Target, a peptidase inhibitor family I36 protein from Fodinicola feengrottensis: MRKGIYALLAASMAMALYAPALPAAAAPQPTRPQTVRPMDPDGLLWAYSDANFSGRSCSWGGDSAGWSSCGFNDVASSVRNNGYTGQYDAVRFFKDGNYSGPSMCLSRGDSWSNLANQRWSDGSNANDSISSHFWTHLCS

Starting design, a 71-residue minibinder: MKEVIKELEKLLKAGKHDDAAKLLAKFLKEEGFSLQQQMRITKMYYHLLAEYPGEYPPALEKFYEFVKSQQ

Computed backbone of the complex, before any changes:
Amino acid sequence: MRKGIYALLAASMAMALYAPALPAAAAPQPTRPQTVRPMDPDGLLWAYSDANFSGRSCSWGGDSAGWSSCGFNDVASSVRNNGYTGQYDAVRFFKDGNYSGPSMCLSRGDSWSNLANQRWSDGSNANDSISSHFWTHLCS
Amino acid sequence: MKEVIKELEKLLKAGKHDDAAKLLAKFLKEEGFSLQQQMRITKMYYHLLAEYPGEYPPALEKFYEFVKSQQ
């Protein structure tokens, strides 16, 4: 009974690492092919500082009028809509804070692995320029 | 306000969605809506366009009523 705890304690002789159960340190999903398979949803919009869902990340279950709140204003190079299926499961992004400026929309289950390949509604490059978002019914 | 709604309809029917968004943003600032009101109105605009895809008169009629409710 308590021996399982001791085994955990012995395994945790890297002792300053009591949160090493942070599987988040496990490699990101580097080999996830852009295949026909849907992603397993977790209900979150994910943003990454580097292309291909790499680097620092931030996530939201709701709207954000300012990505600076997690240090991500004008930072993201890739994004993933991992939302649950529902009435408001698409994400509209805005170049400026407070839902201002040019916009673009990402349907549930979709992702942009390199925002340098995406354009805002005014034709400008989307890389490192997202500032706000809200969830919406459809991308239309 | 009805003039702005008519111009929005015209732009949307012409496929000029970015121009329509700019017109809306300009209108909201000029009418003196607070930042929170502008955010709510912008969010409702896109929700209604998505709810009535390609049906701009009914979407904009509901939008007009919403904007009035924010005043």

The site spans several target strands and the loops around them, and the binder meets it mainly with helix 3. In the middle, binder K43 forms a salt bridge with target D63 and lies against F134, while binder Y46 rests on the target's strand residues R92, F94 and F134. Binder H47 contacts target Y88 and T136 and hydrogen-bonds to the latter.

Toward one end of the helix, binder L35 and M39 meet target N98, with M39 also reaching target Y99. At the other end, binder A50 sits against target H137 and L138. From helix 2, binder D18 hydrogen-bonds to target S121 and touches D122.

All structures and outcomes here are computed predictions, and none has been checked by experiment. Each trial alters the best design so far, called the reference, and is compared with it.

## Trial 1: M39Q + H47R

M39Q + H47R scores below the starting design, which remains the reference. Binder Q39 stays against target Y99 and trades methionine's packing on N98 for a hydrogen bond. Binder R47 gives up target Y88 and T136, forming instead a salt bridge with D63 and a hydrogen bond to the W135 backbone. The new polar contacts apparently do not repay what is lost, though either change could be responsible.

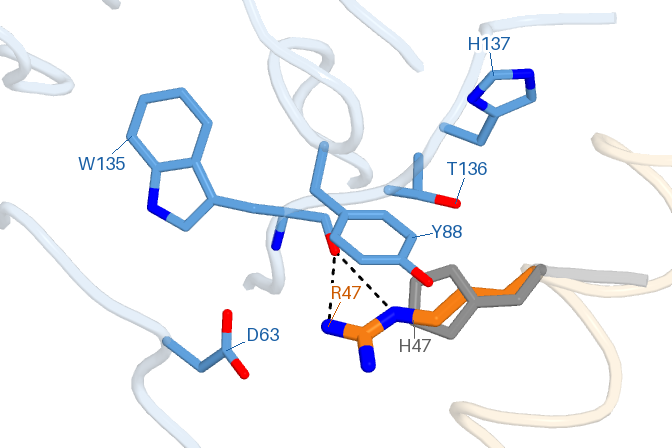
H47R, with the old side chain in gray, the new one in orange, and target D63, Y88, W135 and T136 in blue. In every panel, a dashed line is a polar contact in that particular model; the text follows the consensus of the predictions, so the two can differ.

## Trial 2: M39V + Y46M + L49N

M39V + Y46M + L49N is predicted to impair binding severely. The variant cannot be placed reliably on the target, so only the old contacts offer clues. Valine may be too short to reach target N98 and Y99, and methionine lacks the ring that binder Y46 lays on target R92, F94 and F134. Binder L49 only grazes target S140 in the reference.

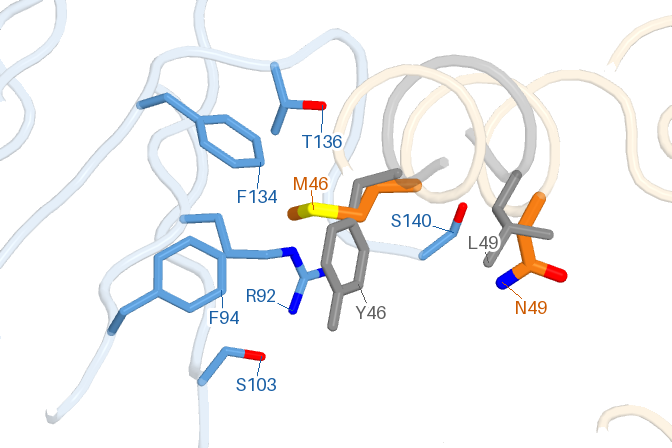
Y46M + L49N laid onto the reference pose, near target R92, F94, F134 and S140.

## Trial 3: K43L + Y46I + A50M

With K43L + Y46I + A50M, the modelled interface deteriorates sharply, and no convincing bound arrangement emerges. Leucine cannot replace lysine's salt bridge to target D63, isoleucine removes the aromatic ring from the strand surface, and methionine adds bulk beside target H137 and L138. Any of these could outweigh the benefit of more hydrophobic side chains.

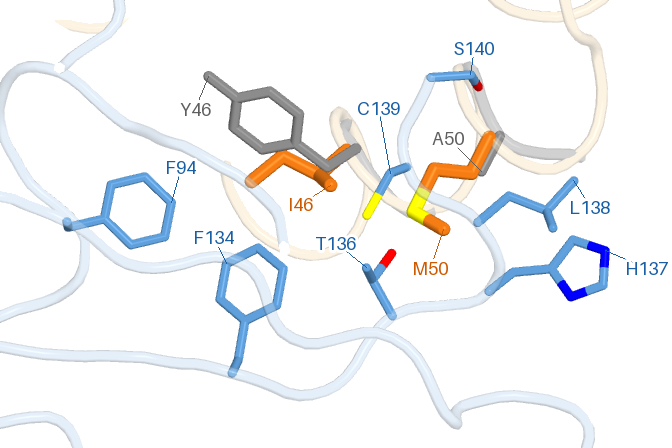
Y46I + A50M superimposed on the reference pose, with target F94, F134, H137 and L138.

## Trial 4: M39N + H47D

M39N + H47D is expected to reduce affinity greatly, and the binder's position becomes uncertain. Asparagine offers target N98 and Y99 less nonpolar surface than methionine does. Aspartate at binder position 47 cannot donate a side-chain hydrogen bond to target T136, and it brings negative charge to the face that approaches target D63. Both are plausible costs.

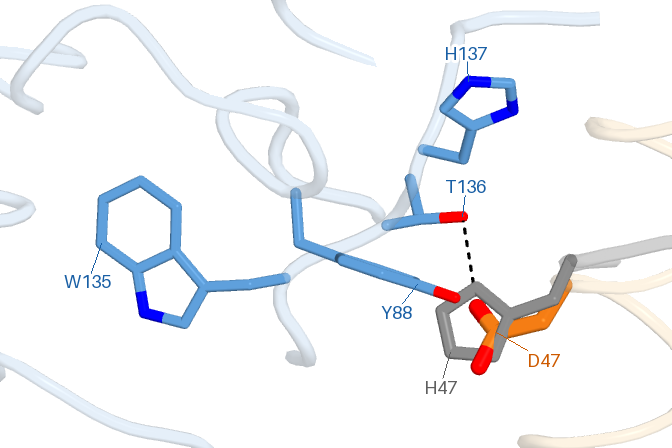
H47D beside target Y88, W135, T136 and H137.

## Trial 5: L35M + K43Q + E51Q

L35M + K43Q + E51Q scores far below the reference and yields no dependable pose. L35M is a conservative change next to target N98, and binder E51 only brushes target Q87 and H137. Suspicion therefore falls on K43Q, which removes the charge paired with target D63, although the trial does not isolate it.

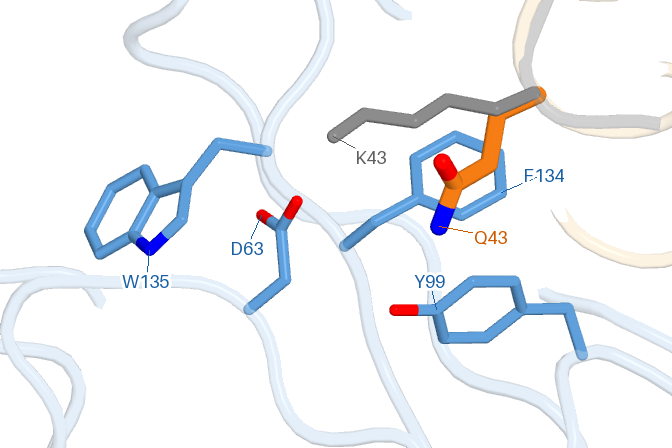
K43Q laid onto the reference pose, with target D63, Y99, F134 and W135.

## Trial 6: H47N

H47N is predicted to improve binding and becomes the reference. Binder N47 keeps the contact with target Y88 and the hydrogen bond to T136, while shedding histidine's packing against T136. A compact, neutral amide seems to make this bond with a better fit than the ring does. Unlike arginine in trial 1, it also stays with the original partners.

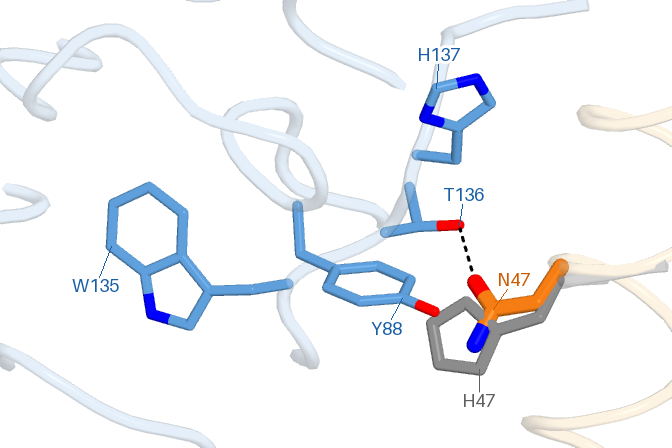
H47N next to target Y88, W135, T136 and H137.

## Trial 7: L35K + K43A + N47D

L35K + K43A + N47D is expected to hurt badly, with no trustworthy placement of the binder. Alanine removes both the charge that meets target D63 and the chain that lies along F134. Aspartate keeps asparagine's shape beside target T136 but exchanges its donor group for a negative charge. The effect of lysine near target N98 cannot be separated from these.

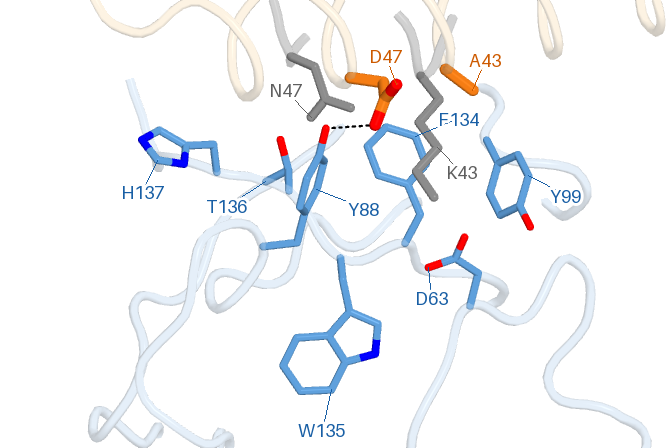
K43A + N47D among target D63, Y88, F134 and T136.

## Trial 8: A50F

A50F scores below the reference and is set aside. Binder F50 keeps alanine's contact with target L138, loses H137, and extends to C139 and S140. Reaching further along this loop is evidently not enough in this design, and the contacts do not show why the exchange is unfavorable.

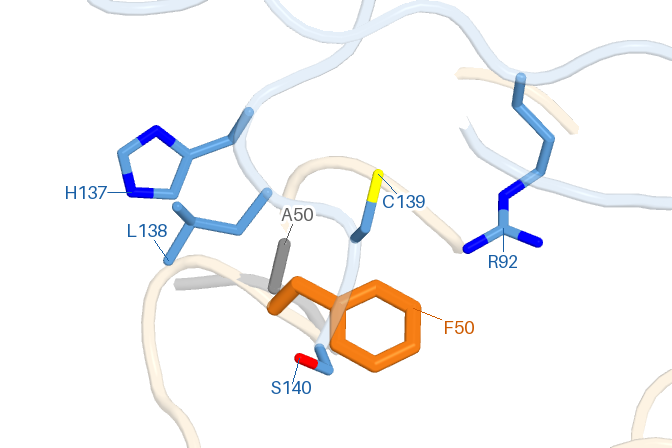
A50F with target H137, L138, C139 and S140.

## Trial 9: K43M + L49E

The modelled interface deteriorates greatly under K43M + L49E, leaving the bound geometry unresolved. Methionine roughly matches lysine's nonpolar stem and might still lie on target F134, but it cannot form a salt bridge with D63. That loss is a likely cause, though the new acid at binder position 49, near target S140, may contribute.

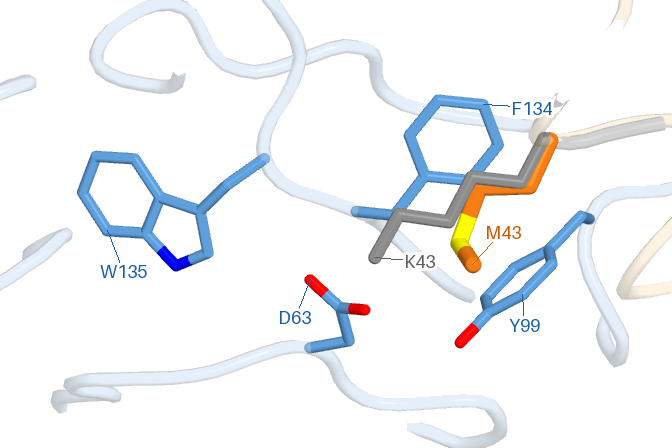
K43M superimposed on the reference pose, near target D63, Y99 and F134.

## Trial 10: Y46W + A50F + P53S

Y46W + A50F + P53S is expected to enhance affinity, and all three changes join H47N in the reference. Binder W46 rests on target R92 and F134 but no longer on F94. Binder F50 again meets target L138, C139 and S140, while loop position 53 has no lasting target contact before or after. Elsewhere, binder D18 loses its hydrogen bond to target S121 and its contact with D122.

Since A50F alone is unfavorable, the gain presumably depends on one or both of its companions. Tryptophan's broader ring may cover target R92 and F134 better, or serine may relax the loop after helix 3.

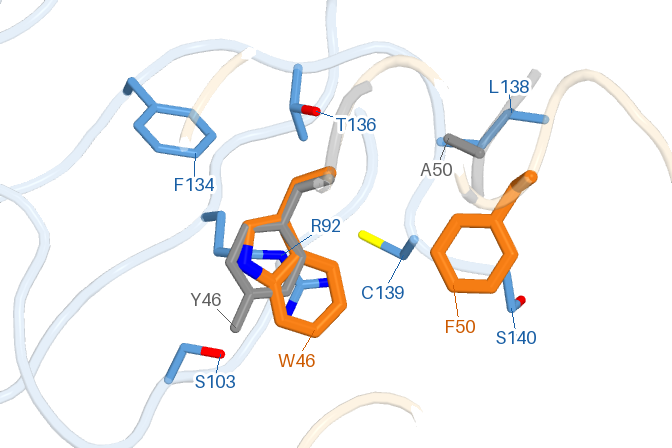
Y46W + A50F against target R92, F134, L138, C139 and S140.

## Trial 11: H17P

H17P scores far below the new reference. Neither histidine nor proline at this binder position holds a steady contact with the target, and the only contact gained is between binder T42 and target F94, so the contacts do not explain the drop. Position 17 lies in helix 2, where proline may distort the backbone and shift how the binder presents its surface.

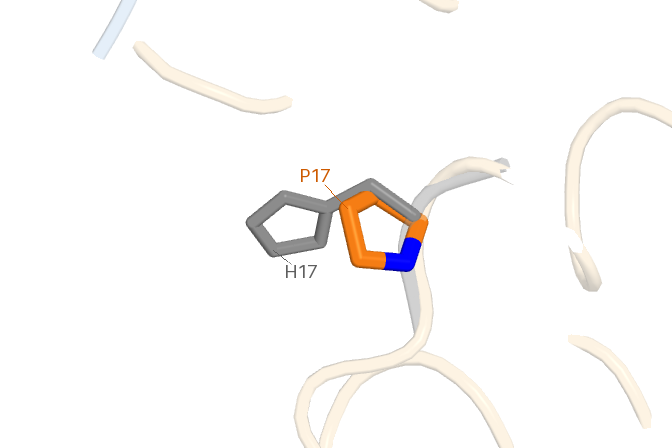
H17P on the binder, with no target residue close enough to be drawn.

## Trial 12: K43Y + N47G

K43Y + N47G is predicted to impair binding heavily, and the binder finds no well-defined position. Tyrosine removes the charge facing target D63, while glycine leaves no side chain for target Y88 and T136. Glycine also tends to destabilize helices, so the damage may extend to helix 3 itself.

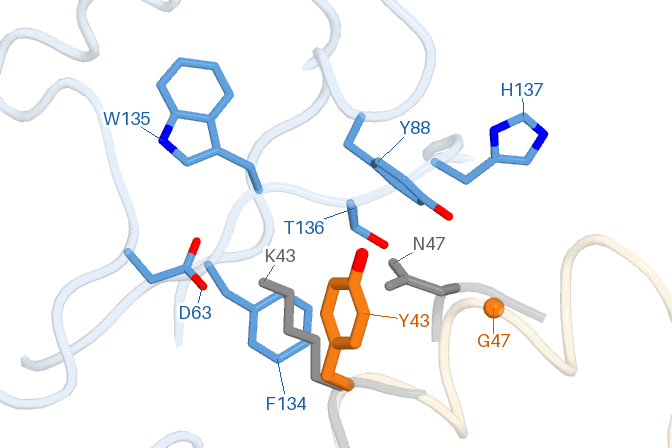
K43Y + N47G laid onto the reference pose, with target D63, Y88, F134 and T136.

## Trial 13: K43R

K43R alone is expected to reduce affinity sharply, with no reliable pose to inspect. This isolates binder position 43 and shows that positive charge is not sufficient. Lysine's slim chain and small ammonium tip may let it lie along target F134 while reaching D63, in a way that arginine's broad, flat end cannot match.

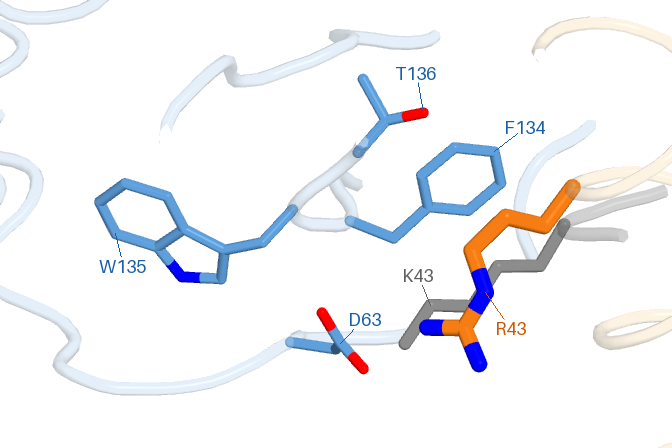
K43R beside target D63, F134, W135 and T136.

## Trial 14: K43W + E51V

K43W + E51V scores far below the reference, and its placement is doubtful. Tryptophan puts a bulky, neutral ring where lysine pairs with target D63. Binder E51 has only a marginal contact with target H137, which makes the change at position 43 the more likely cause.

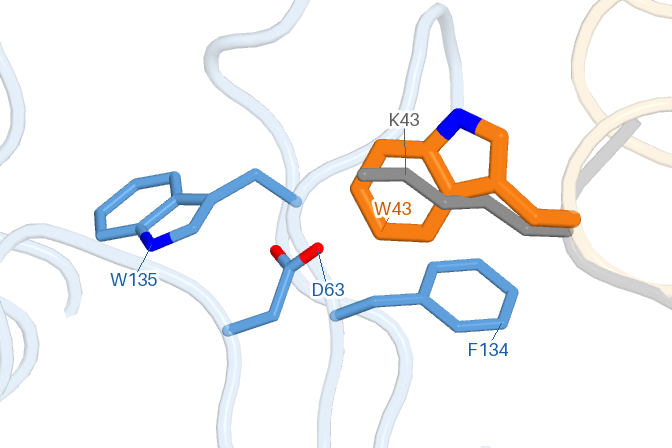
K43W overlaid on the reference pose, near target D63, F134 and W135.

## Trial 15: K43M + E51L

With K43M + E51L, the modelled interface deteriorates severely and no clear complex forms. As in trial 9, methionine cannot supply the salt bridge to target D63. If leucine gains anything at the rim near target H137, it is too little to compensate. The same result with different companion changes points toward K43M.

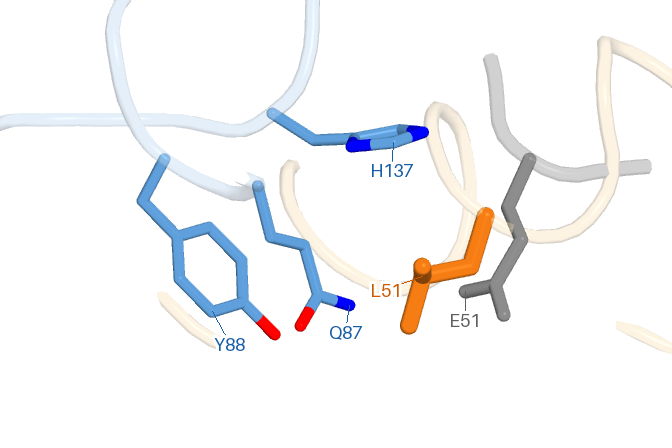
E51L laid onto the reference pose, with target Q87, Y88 and H137.

## Trial 16: D18G + T42V + K43R

D18G + T42V + K43R is expected to hurt greatly and gives no credible pose. Glycine removes the side chain resting on target S121, and valine replaces a threonine that only skims target F94, Y99 and F134. Because K43R causes a large drop by itself, this trial says little about the other two changes.

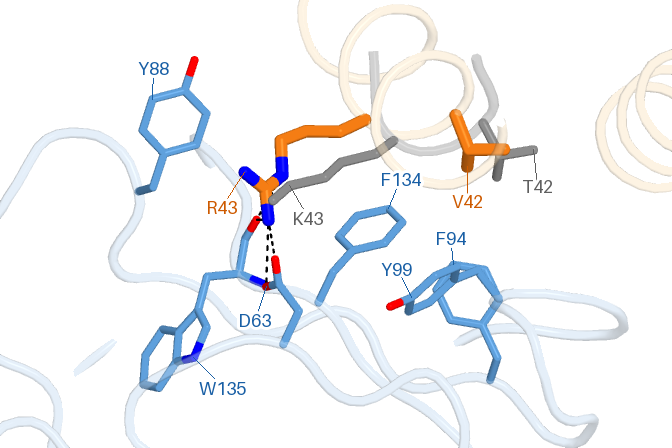
T42V + K43R among target D63, F94, Y99 and F134.

## Trial 17: L35T + P58K

The modelled interface improves with L35T + P58K, and both changes pass into the reference. Binder T35 keeps leucine's contact with target N98, where a smaller, polar side chain may suit the neighboring amide. Position 58 in helix 4 has no steady target contact with either residue, so any effect there is probably indirect. Binder D18 also regains its hydrogen bond to target S121, suggesting a subtle adjustment of the fit that cannot be assigned to either change.

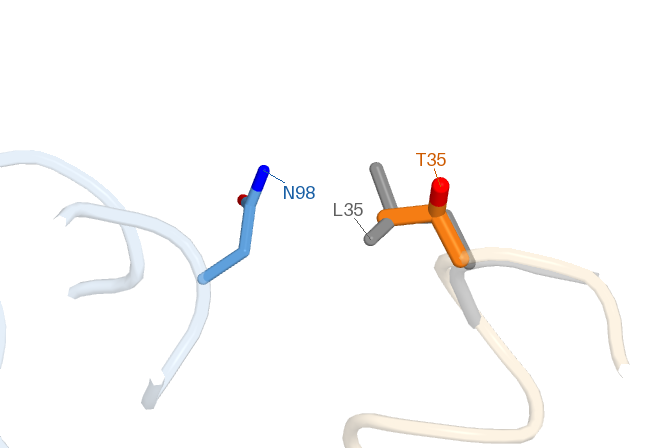
L35T next to target N98.

## Trial 18: D18M + W46F + F50W

D18M + W46F + F50W is predicted to impair binding severely, and the binder can no longer be positioned with confidence. Methionine cannot reproduce aspartate's hydrogen bond to target S121. The ring facing target R92 and F134 shrinks, while the one facing L138, C139 and S140 grows. Ring size may matter at each site, but the change at position 18 clouds that reading.

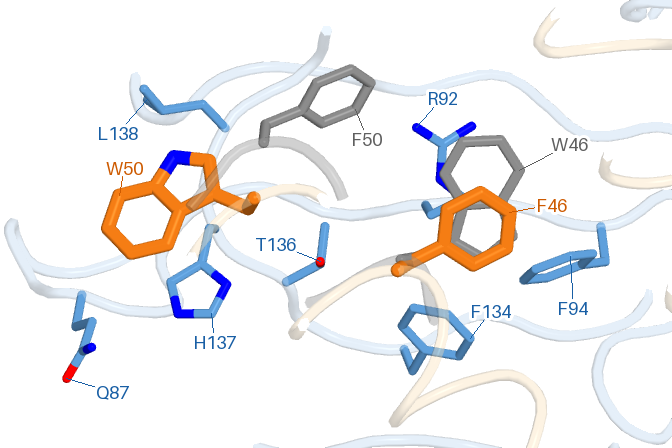
W46F + F50W with target R92, F94, F134, H137 and L138.

## Trial 19: D18K + K43Y

D18K + K43Y scores far below the reference and has no settled pose. Tyrosine again removes the partner of target D63, and lysine at binder position 18 puts a long, positive side chain where a short acid bonds to target S121. The earlier results at position 43 suggest that K43Y could account for the drop without help from D18K.

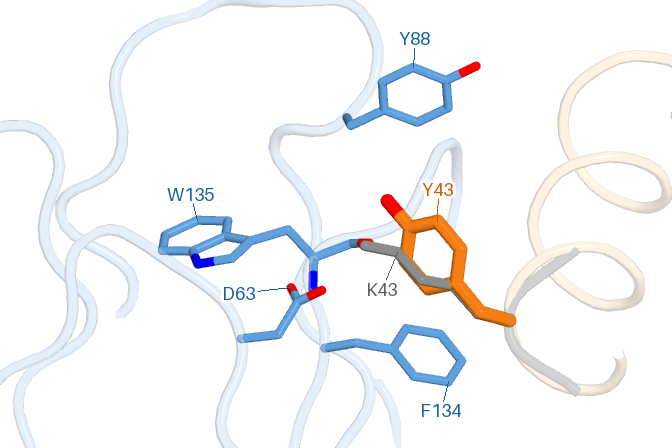
K43Y superimposed on the reference pose, near target D63, Y88, F134 and W135.

## The resulting design

The best design overall comes from trial 17: MKEVIKELEKLLKAGKHDDAAKLLAKFLKEEGFSTQQQMRITKMYWNLLFEYSGEYPKALEKFYEFVKSQQ

It carries L35T + Y46W + H47N + A50F + P53S + P58K, scores far above the starting design, and has a confidently predicted interface.

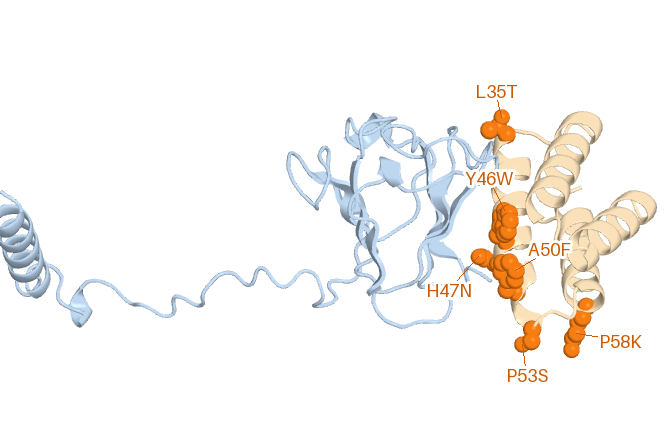
The final complex, with the target in pale blue, the binder in pale orange, and side chains that differ from the start as orange spheres.

## What this target wants

The predictions favor a helix with lysine at binder position 43, paired with target D63 and lying along F134. Every variant that replaces it scores far lower, although only arginine is tested alone. At binder position 47 they favor a small, neutral hydrogen-bonding residue facing target Y88 and T136. Asparagine there is the only gain traced to a single change.

Around this center, the favored design has aromatic rings at binder position 46, over target R92 and F134, and at position 50, along target L138 to S140. W46, F50 and S53 are best carried together, since F50 alone is expected to hurt. Binder M39 supplies a flexible, nonpolar side chain against target A65, N98 and Y99. At the edges, binder T35 meets target N98, with its benefit seen only alongside K58, and binder D18 hydrogen-bonds to target S121.

The predictions argue most clearly against replacing K43 or putting proline at position 17. Charged residues at 47, nonaromatic residues at 46, and shorter or polar residues at 39 also appear only in lower-scoring designs, but always with other changes, so those cautions are less certain.